Residue substitutions in a minibinder against SecB

The target was the preprotein translocase subunit SecB from Vagococcus lutrae.

Target sequence: MANINFKNYFFDELTYKFNINFNSENSKELDVSHSFASTVEIFEKEAFVRLIVELGDVENVNCPFSAKVSLVGLFEYTHDSSETKDKLLVKELLSNNSIAILYPYIRNIVSDLTLQANQFPAYILPVINVVQMMKDQNSIEVIDHTN

Starting binder sequence: GEEEFRRLIRRADKLFMEYLALAAEYIDEGKQRVIDIWVEFEAMSVEEQMEKVGEVIDFLEEEIRKLQ

Folding the sequences together gives this model.
């Protein structure tokens, strides 16, 4: 049996940059790329899960802005035995469930950042299965400090 | 439509974040159940989320009420 418990969070990077080269006259559709990456650092009984989201590219004249958000979640975890199976389950929970727990915070802050910039309507991230997408892209790194 | 779903997903996000803040010091089966339901919701297809978001909102509102 393994469990994780979400304790707290903080953002250590919130950046927004308007693209001065954005060409609104040619834009049929805005081209706002987005990428996700995560680092899971595991310590004795606790872990830090970082979720980084990068949006847009100011070198793209069809993209109105760029933004970067770095969110860190603090988790505690438990497992009932020292068996390899239970340790692998903890790593899976810290890679999958932690991201699902943190994603609402990402959706919220992206909307707030773009709204506060007041250049365009608030940008709302597409509804996606973020955990599956990141697993498919191998964008989750696990660093186990207990070995 | 899609605009209504986006409004509902934002409300669900805020309720989940509020629940986690209120339950920050809890370690019990009730909290774990709320988290499991949320994780299952986040893993659904967009179509399934559209069908379930109202139920998730109602559930989160009730769980928050229990902590107040």

All structures and outcomes described here were computed from models of the binding interface, not measured.

Round 1 combined Val39Tyr + Glu42Ser + Val46Phe. In the binder, Val39 lay against the target's Asn97 and Ala100, Glu42 touched Ala100 and formed a salt bridge with Arg107, and Val46 met Val127. For binding to the target, the combination was predicted to be detrimental. Tyr39 also reached the target's Asn96 and Phe46 stayed on Val127, but Ser42 gave up the salt bridge, and the binder's Phe16 left target Pro104. These losses may have outweighed the added contact.

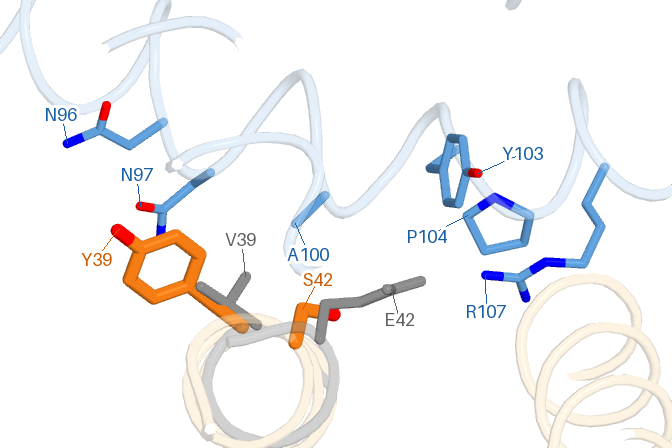
Glu42Ser and Val39Tyr near target Asn97, Ala100 and Arg107, with old side chains gray, new ones orange and target residues blue. In every panel, a dashed line is a polar contact in that particular model; the description keeps to bonds found in a majority of the models.

Round 2 tested Phe16Glu, in the binder's first helix, where the ring rested on the target's Ile101 and Pro104. It was flagged as probably binding far more loosely than the parent sequence. The variant could not be placed reliably on the target. A carboxylate is costly to bury, and this nonpolar patch presumably offered nothing in return.

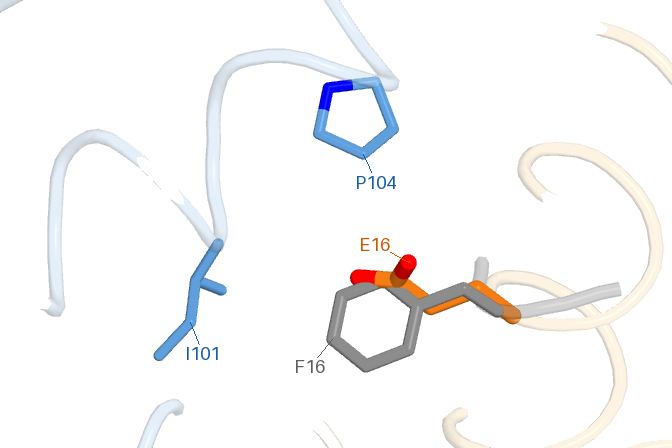
Phe16Glu laid onto the parent's pose, with target Ile101 and Pro104.

Round 3 introduced Met17Arg + Glu42Arg + Val46Thr. The binder's Met17 lay across target Pro104, Tyr105 and Asn108, while Glu42 paired with target Arg107 and Val46 touched target Val127. With these in place, the binder was predicted to fall far short of the parent sequence. No trustworthy complex emerged. Charge repulsion near the target's Arg107 and added polarity at packing positions were both plausible causes.

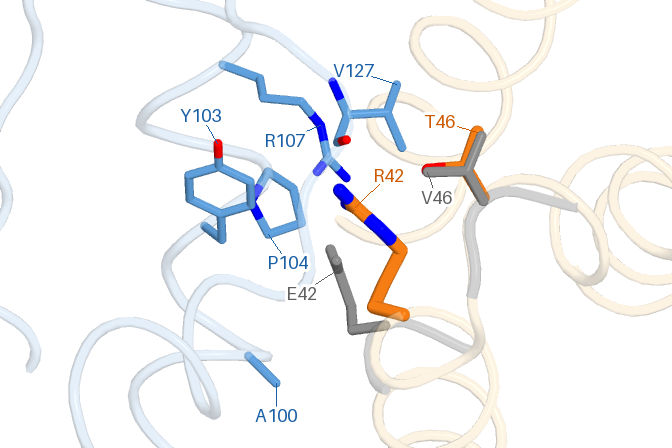
Glu42Arg and Val46Thr laid onto the parent's pose, with target Ala100, Arg107 and Val127.

Round 4 made Ile9Ala, at a first-helix position that only grazed the target's Arg107. The predicted effect was a large impairment. Ala9 brushed target Val127, while the binder's Arg10 gained a salt bridge to target Asp112 and its Ile27 settled against target Asn5. These contacts did not explain the drop, though the isoleucine may have supported neighboring side chains.

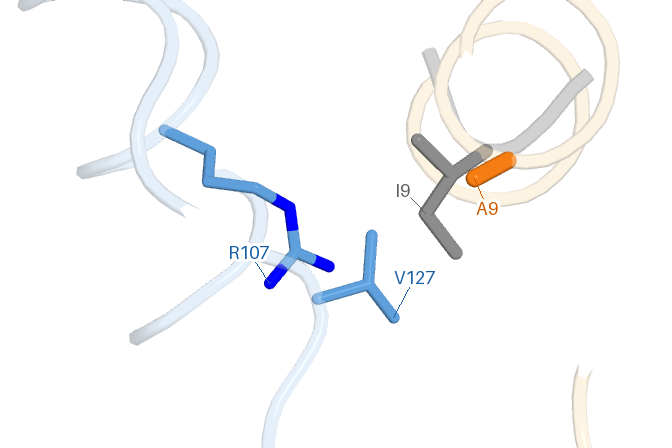
Ile9Ala with target Arg107 and Val127.

Round 5 brought together Lys14Arg + Leu20Ile + Glu25Lys. The binder's Lys14 hydrogen-bonded to target Asn108, Leu20 sat against target Phe6 and Tyr105, and Glu25, in a loop, formed a salt bridge with target Lys7. As a result of the substitutions, much of the predicted affinity was lost. Arg14 only skimmed the target's Asn108, Ile20 kept Phe6 but not Tyr105, and Lys25 found no lasting partner. Any of these weakened contacts could have contributed.

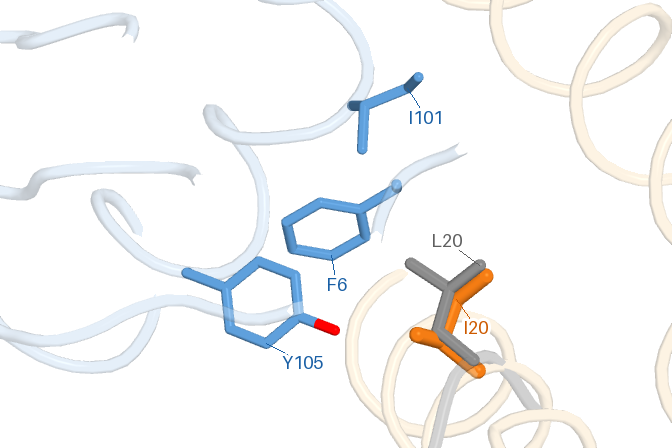
Leu20Ile with target Phe6, Ile101 and Tyr105.

Round 6 tested Lys14Asn + Tyr26Leu + Val39Leu. The binder's Lys14 bonded to target Asn108, Tyr26 lightly touched target Asn5, and Val39 met target Asn97 and Ala100. The set was predicted to be detrimental to binding. Each new residue kept those contacts, but the binder's Glu42 lost its salt bridge to target Arg107 and its Val46 came off target Val127. The larger Leu39 may have nudged the second helix, although it was not tested alone.

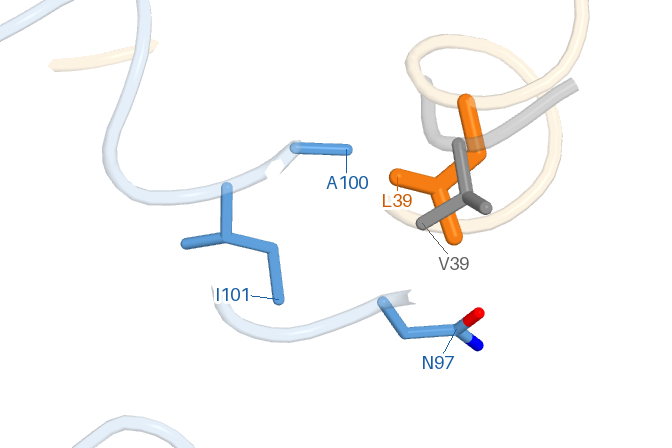
Val39Leu with target Asn97, Ala100 and Ile101.

Round 7 combined Asp13Glu + Ile35Phe + Glu42Gly. The binder's Asp13 and Glu42 both paired with target Arg107 and touched target Pro104 and Ala100, respectively, while Ile35 lay on target Ile101. The variant was flagged as probably a looser binder than the parent sequence. Glu13 kept its salt bridge and Phe35 extended to the target's Asn5 and Phe6, but Gly42 lost the glutamate's contacts. The binder's Gln32 gained a hydrogen bond to the backbone of target Ile4, while Lys14, Val39 and Val46 each lost a partner. Glycine's tendency to loosen helices may have played a part.

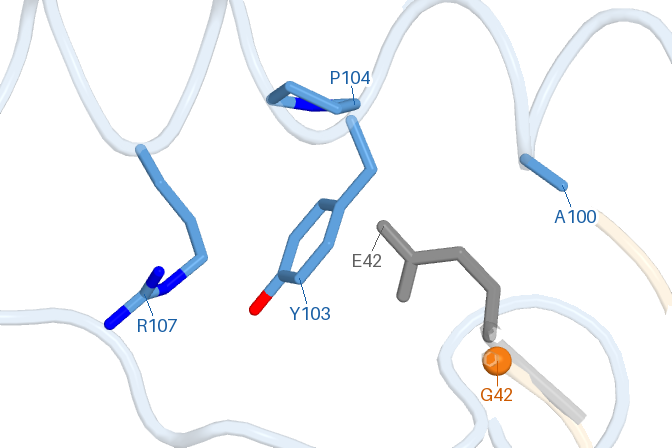
Glu42Gly with target Ala100, Pro104 and Arg107.

Round 8 introduced Asp13Ile + Glu42His + Val46Met, replacing both binder acids that paired with target Arg107, along with the valine on target Val127. With these in place, the binder was expected to underperform the parent sequence by a wide margin. Its placement on the target was uncertain. Leaving the target's Arg107 without either acidic partner was a likely factor.

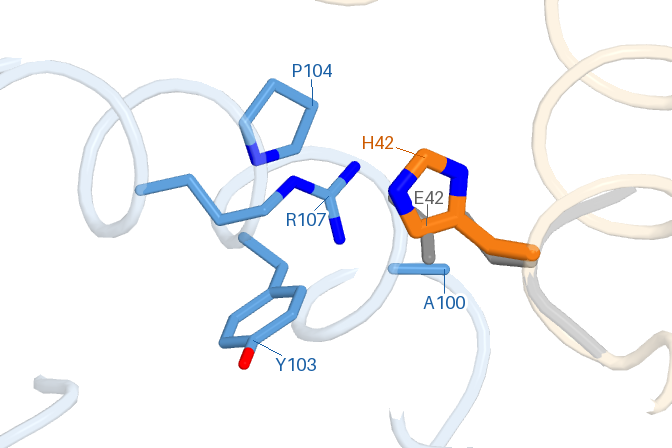
Glu42His laid onto the parent's pose, with target Ala100, Pro104 and Arg107.

Round 9 made Arg6Lys + Trp38Gly + Gln49Lys. The binder's Arg6 and Gln49 just reached target Ile124 and Val127, respectively, whereas Trp38 rested on target Pro104 and hydrogen-bonded to the backbone of target Ala100. The prediction was a severe impairment. No dependable binding arrangement was found. Removing the indole, which supplied both a broad surface and a hydrogen-bond donor, was the likeliest cause, though it was not isolated.

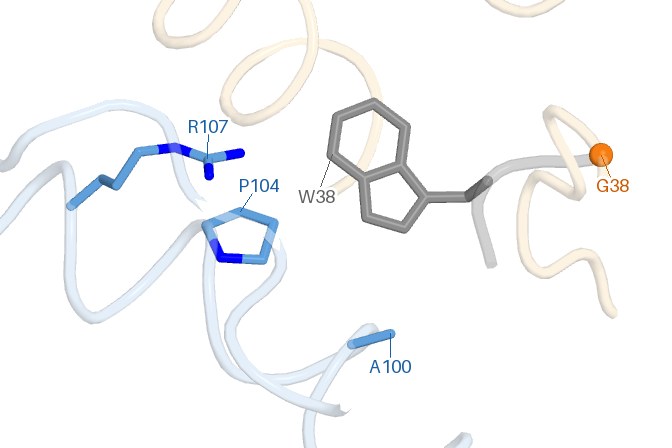
Trp38Gly laid onto the parent's pose, with target Ala100, Pro104 and Arg107.

Round 10 tested Asp13Lys, at the binder aspartate that touched target Pro104 and paired with target Arg107. As a result, predicted affinity fell sharply. The model could not settle on a complex. Reversing the charge probably turned attraction to the arginine into repulsion.

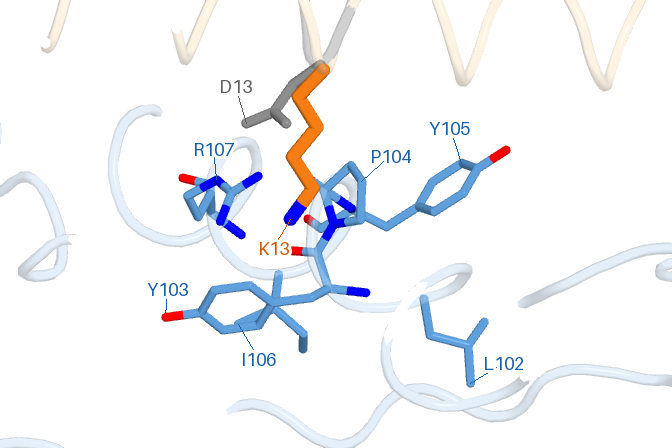
Asp13Lys laid onto the parent's pose, with target Pro104, Arg107 and their neighbors.

Round 11 combined Phe5Leu + Ala24Leu + Val39Pro. The binder's Phe5 lay on target Val127, Ala24 grazed target Phe6 and Lys7, and Val39 met target Asn97 and Ala100. For binding, the trio was predicted to be highly detrimental. The variant had no reliable position on the target. Proline lacks the backbone NH needed within a helix and may have distorted the binder's second helix, though crowding by Leu24 or loss of the ring at position 5 could also have mattered.

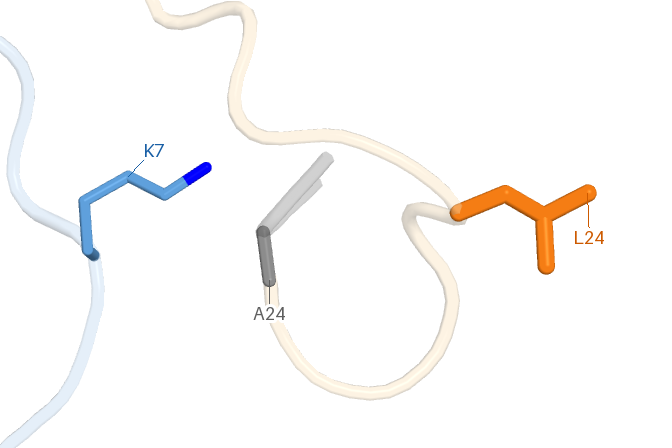
Ala24Leu laid onto the parent's pose, with target Lys7.

Round 12 made Arg6Tyr, where the binder's arginine had only marginal contact with target Ile124. It was flagged as probably indistinguishable in binding from the parent sequence, which was retained. Tyr6 did settle against that isoleucine, so extra packing at this spot apparently counted for little.

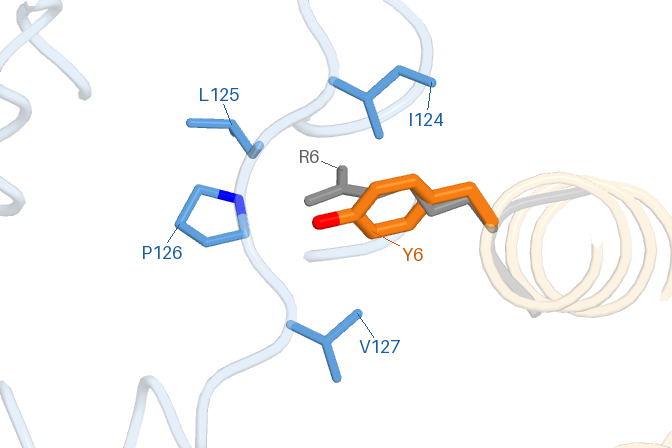
Arg6Tyr with target Ile124, Pro126 and Val127.

Round 13 tested Phe16Val, at the binder ring covering target Ile101 and Pro104. With valine in place, the binder was predicted to do far worse than the parent sequence. No convincing complex was obtained. Together with Phe16Glu, this suggested that being nonpolar was not enough, and that the position needed the ring's size and shape.

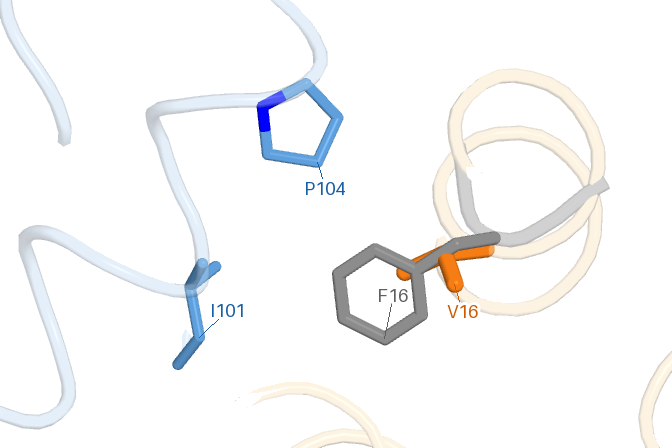
Phe16Val laid onto the parent's pose, with target Ile101 and Pro104.

Round 14 introduced Glu42Asp, shortening the binder side chain that touched target Ala100 and paired with target Arg107. The computed effect was a large impairment. The binding mode became uncertain even though the charge was preserved. Glutamate's longer reach or its better fit in a helix may have mattered.

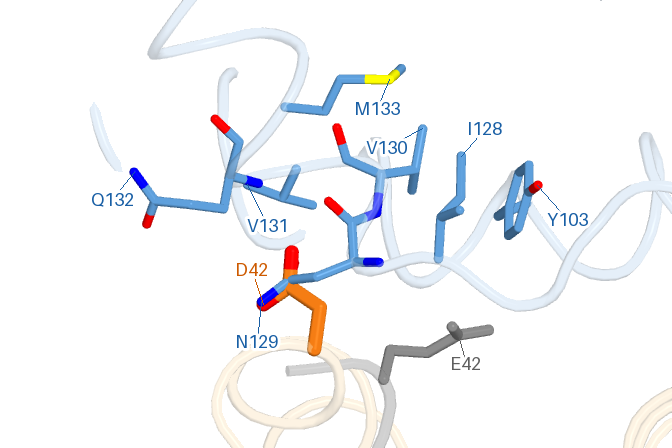
Glu42Asp laid onto the parent's pose, with target Tyr103 and Ile128 through Met133.

Round 15 combined Arg6Leu + Glu25Asp + Val46Pro. The binder's Arg6 grazed target Ile124, Glu25 paired with target Lys7, and Val46, early in the third helix, touched target Val127. As a result of these substitutions, predicted affinity was gained, and all three entered the parent sequence. Leu6 brushed the target's Ile124 and Val127, Asp25 kept only slight contact with Lys7, and Pro46 stayed on Val127. The contacts did not account for the gain. Proline often suits the start of a helix and may have steadied this one, but no substitution could be credited individually.

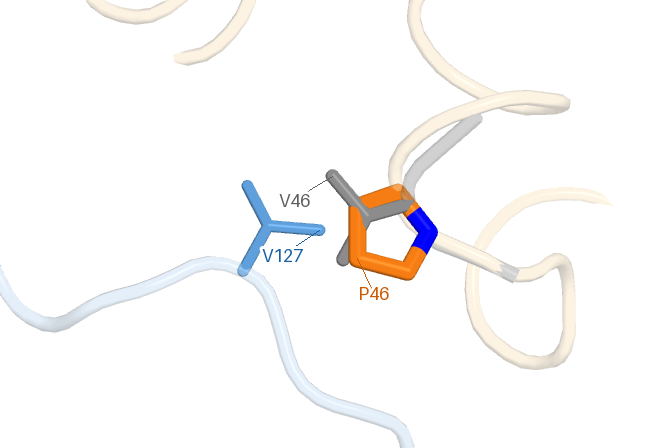
Val46Pro with target Val127.

Round 16 tested Asp13Thr in the new parent sequence, where the aspartate still touched target Pro104 and paired with target Arg107. It was predicted to be strongly detrimental to binding. Thr13 touched both residues but offered the arginine a hydrogen bond in place of the salt bridge. The binder's Phe16 also left target Ile101, and its Trp38 lost the bond to target Ala100. Like the earlier variants at position 13, this pointed to a need for negative charge.

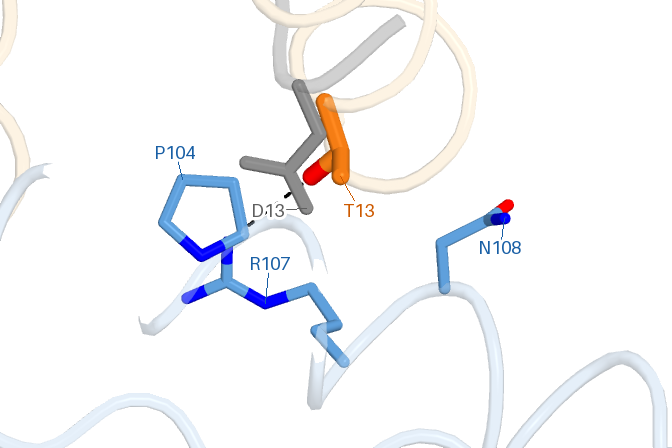
Asp13Thr with target Pro104, Arg107 and Asn108.

Round 17 made Phe5Lys + Leu6Met + Ile35Glu. The binder's Phe5 rested on target Val127, Leu6 skimmed target Ile124 and Val127, and Ile35 lay on target Ile101. The variant was flagged as probably binding much more loosely than the parent sequence. Met6 settled on the target's Ile124, but Lys5 held no stable contact, and Glu35 left Ile101 and merely brushed Ile4, Asn5 and Phe6. Placing charges opposite nonpolar side chains was the probable cost.

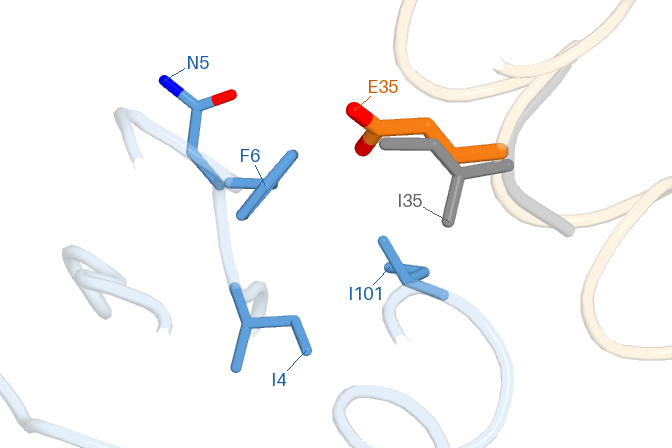
Ile35Glu with target Ile4, Asn5, Phe6 and Ile101.

Round 18 introduced Glu42Lys. In this parent sequence, the binder's glutamate touched target Ala100 but no longer formed a salt bridge. With lysine in place, the binder was predicted to trail the parent sequence by far. It could not be positioned with any certainty. A positive charge near target Arg107 was probably unfavorable, though the Glu42Asp result suggested that side-chain shape mattered too.

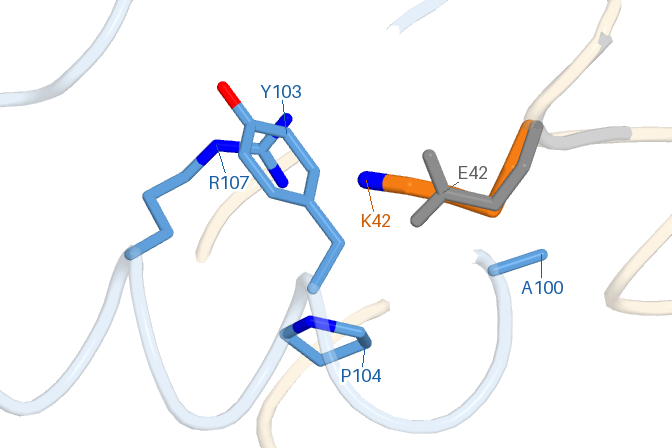
Glu42Lys laid onto the parent's pose, with target Ala100, Pro104 and Arg107.

Round 19 tested Ile27Asn, at a binder loop residue that lightly touched the target's Asn5 and Glu76. The predicted effect was an improvement, and the substitution was kept. Asn27 lay against target Asn5, and the backbone of the binder's Tyr26 gained a hydrogen bond to that same residue. Asparagine readily adopts turn conformations and may have let the loop fit more closely along the target's strand.

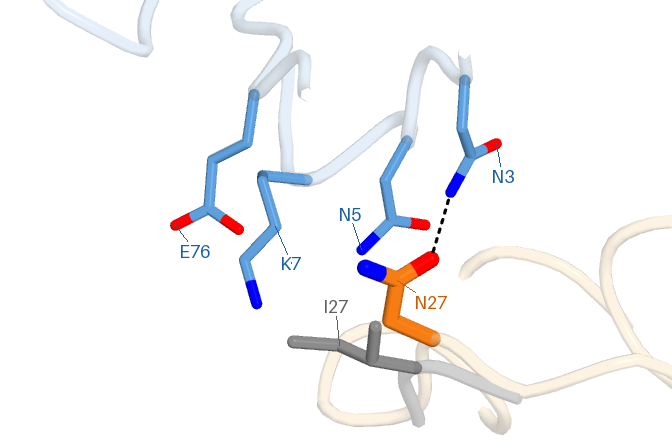
Ile27Asn with target Asn3, Asn5, Lys7 and Glu76.

The best design carried Arg6Leu + Glu25Asp + Ile27Asn + Val46Pro. It was predicted to bind far better than the starting binder, with a confidently modelled interface.

Final binder sequence: GEEEFLRLIRRADKLFMEYLALAADYNDEGKQRVIDIWVEFEAMSPEEQMEKVGEVIDFLEEEIRKLQ

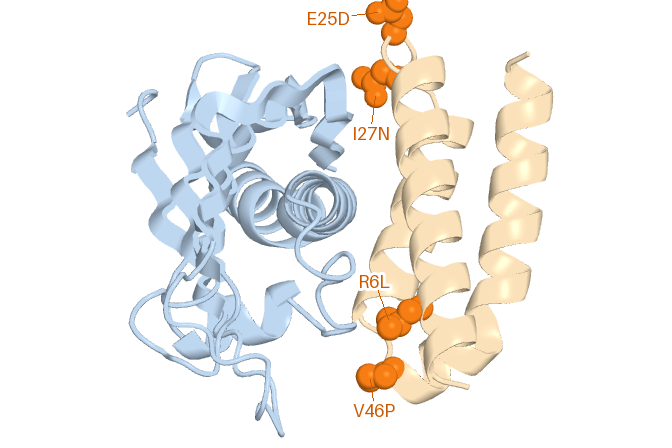
The final complex, with the target pale blue, the binder pale orange and side chains that differ from the start as orange spheres.

The predictions favored a binder that covered the target's helical surface around Ala100, Ile101, Pro104 and Tyr105 with large, mostly nonpolar side chains. The binder's Phe16 had the most direct support, while Met17, Leu20, Ile35, Trp38 and Val39 were changed only in combinations, all of which fared worse. Near target Arg107, the models favored an acid at binder position 13 and specifically glutamate at 42. Target Val127 was met by the binder's nonpolar Phe5, Ile9 and Pro46, and Ile9 mattered more than its initial contacts implied.

Along the target's Asn5 to Lys7 strand, the favored design used hydrogen bonds from the binder's Lys31 and the backbone of Ala24 and Tyr26, with a small polar Asn27 alongside. The predictions argued against shrinking binder positions 9 and 16, putting charge on the nonpolar patches, bringing positive residues close to target Arg107, and probably placing proline within the binder's second helix.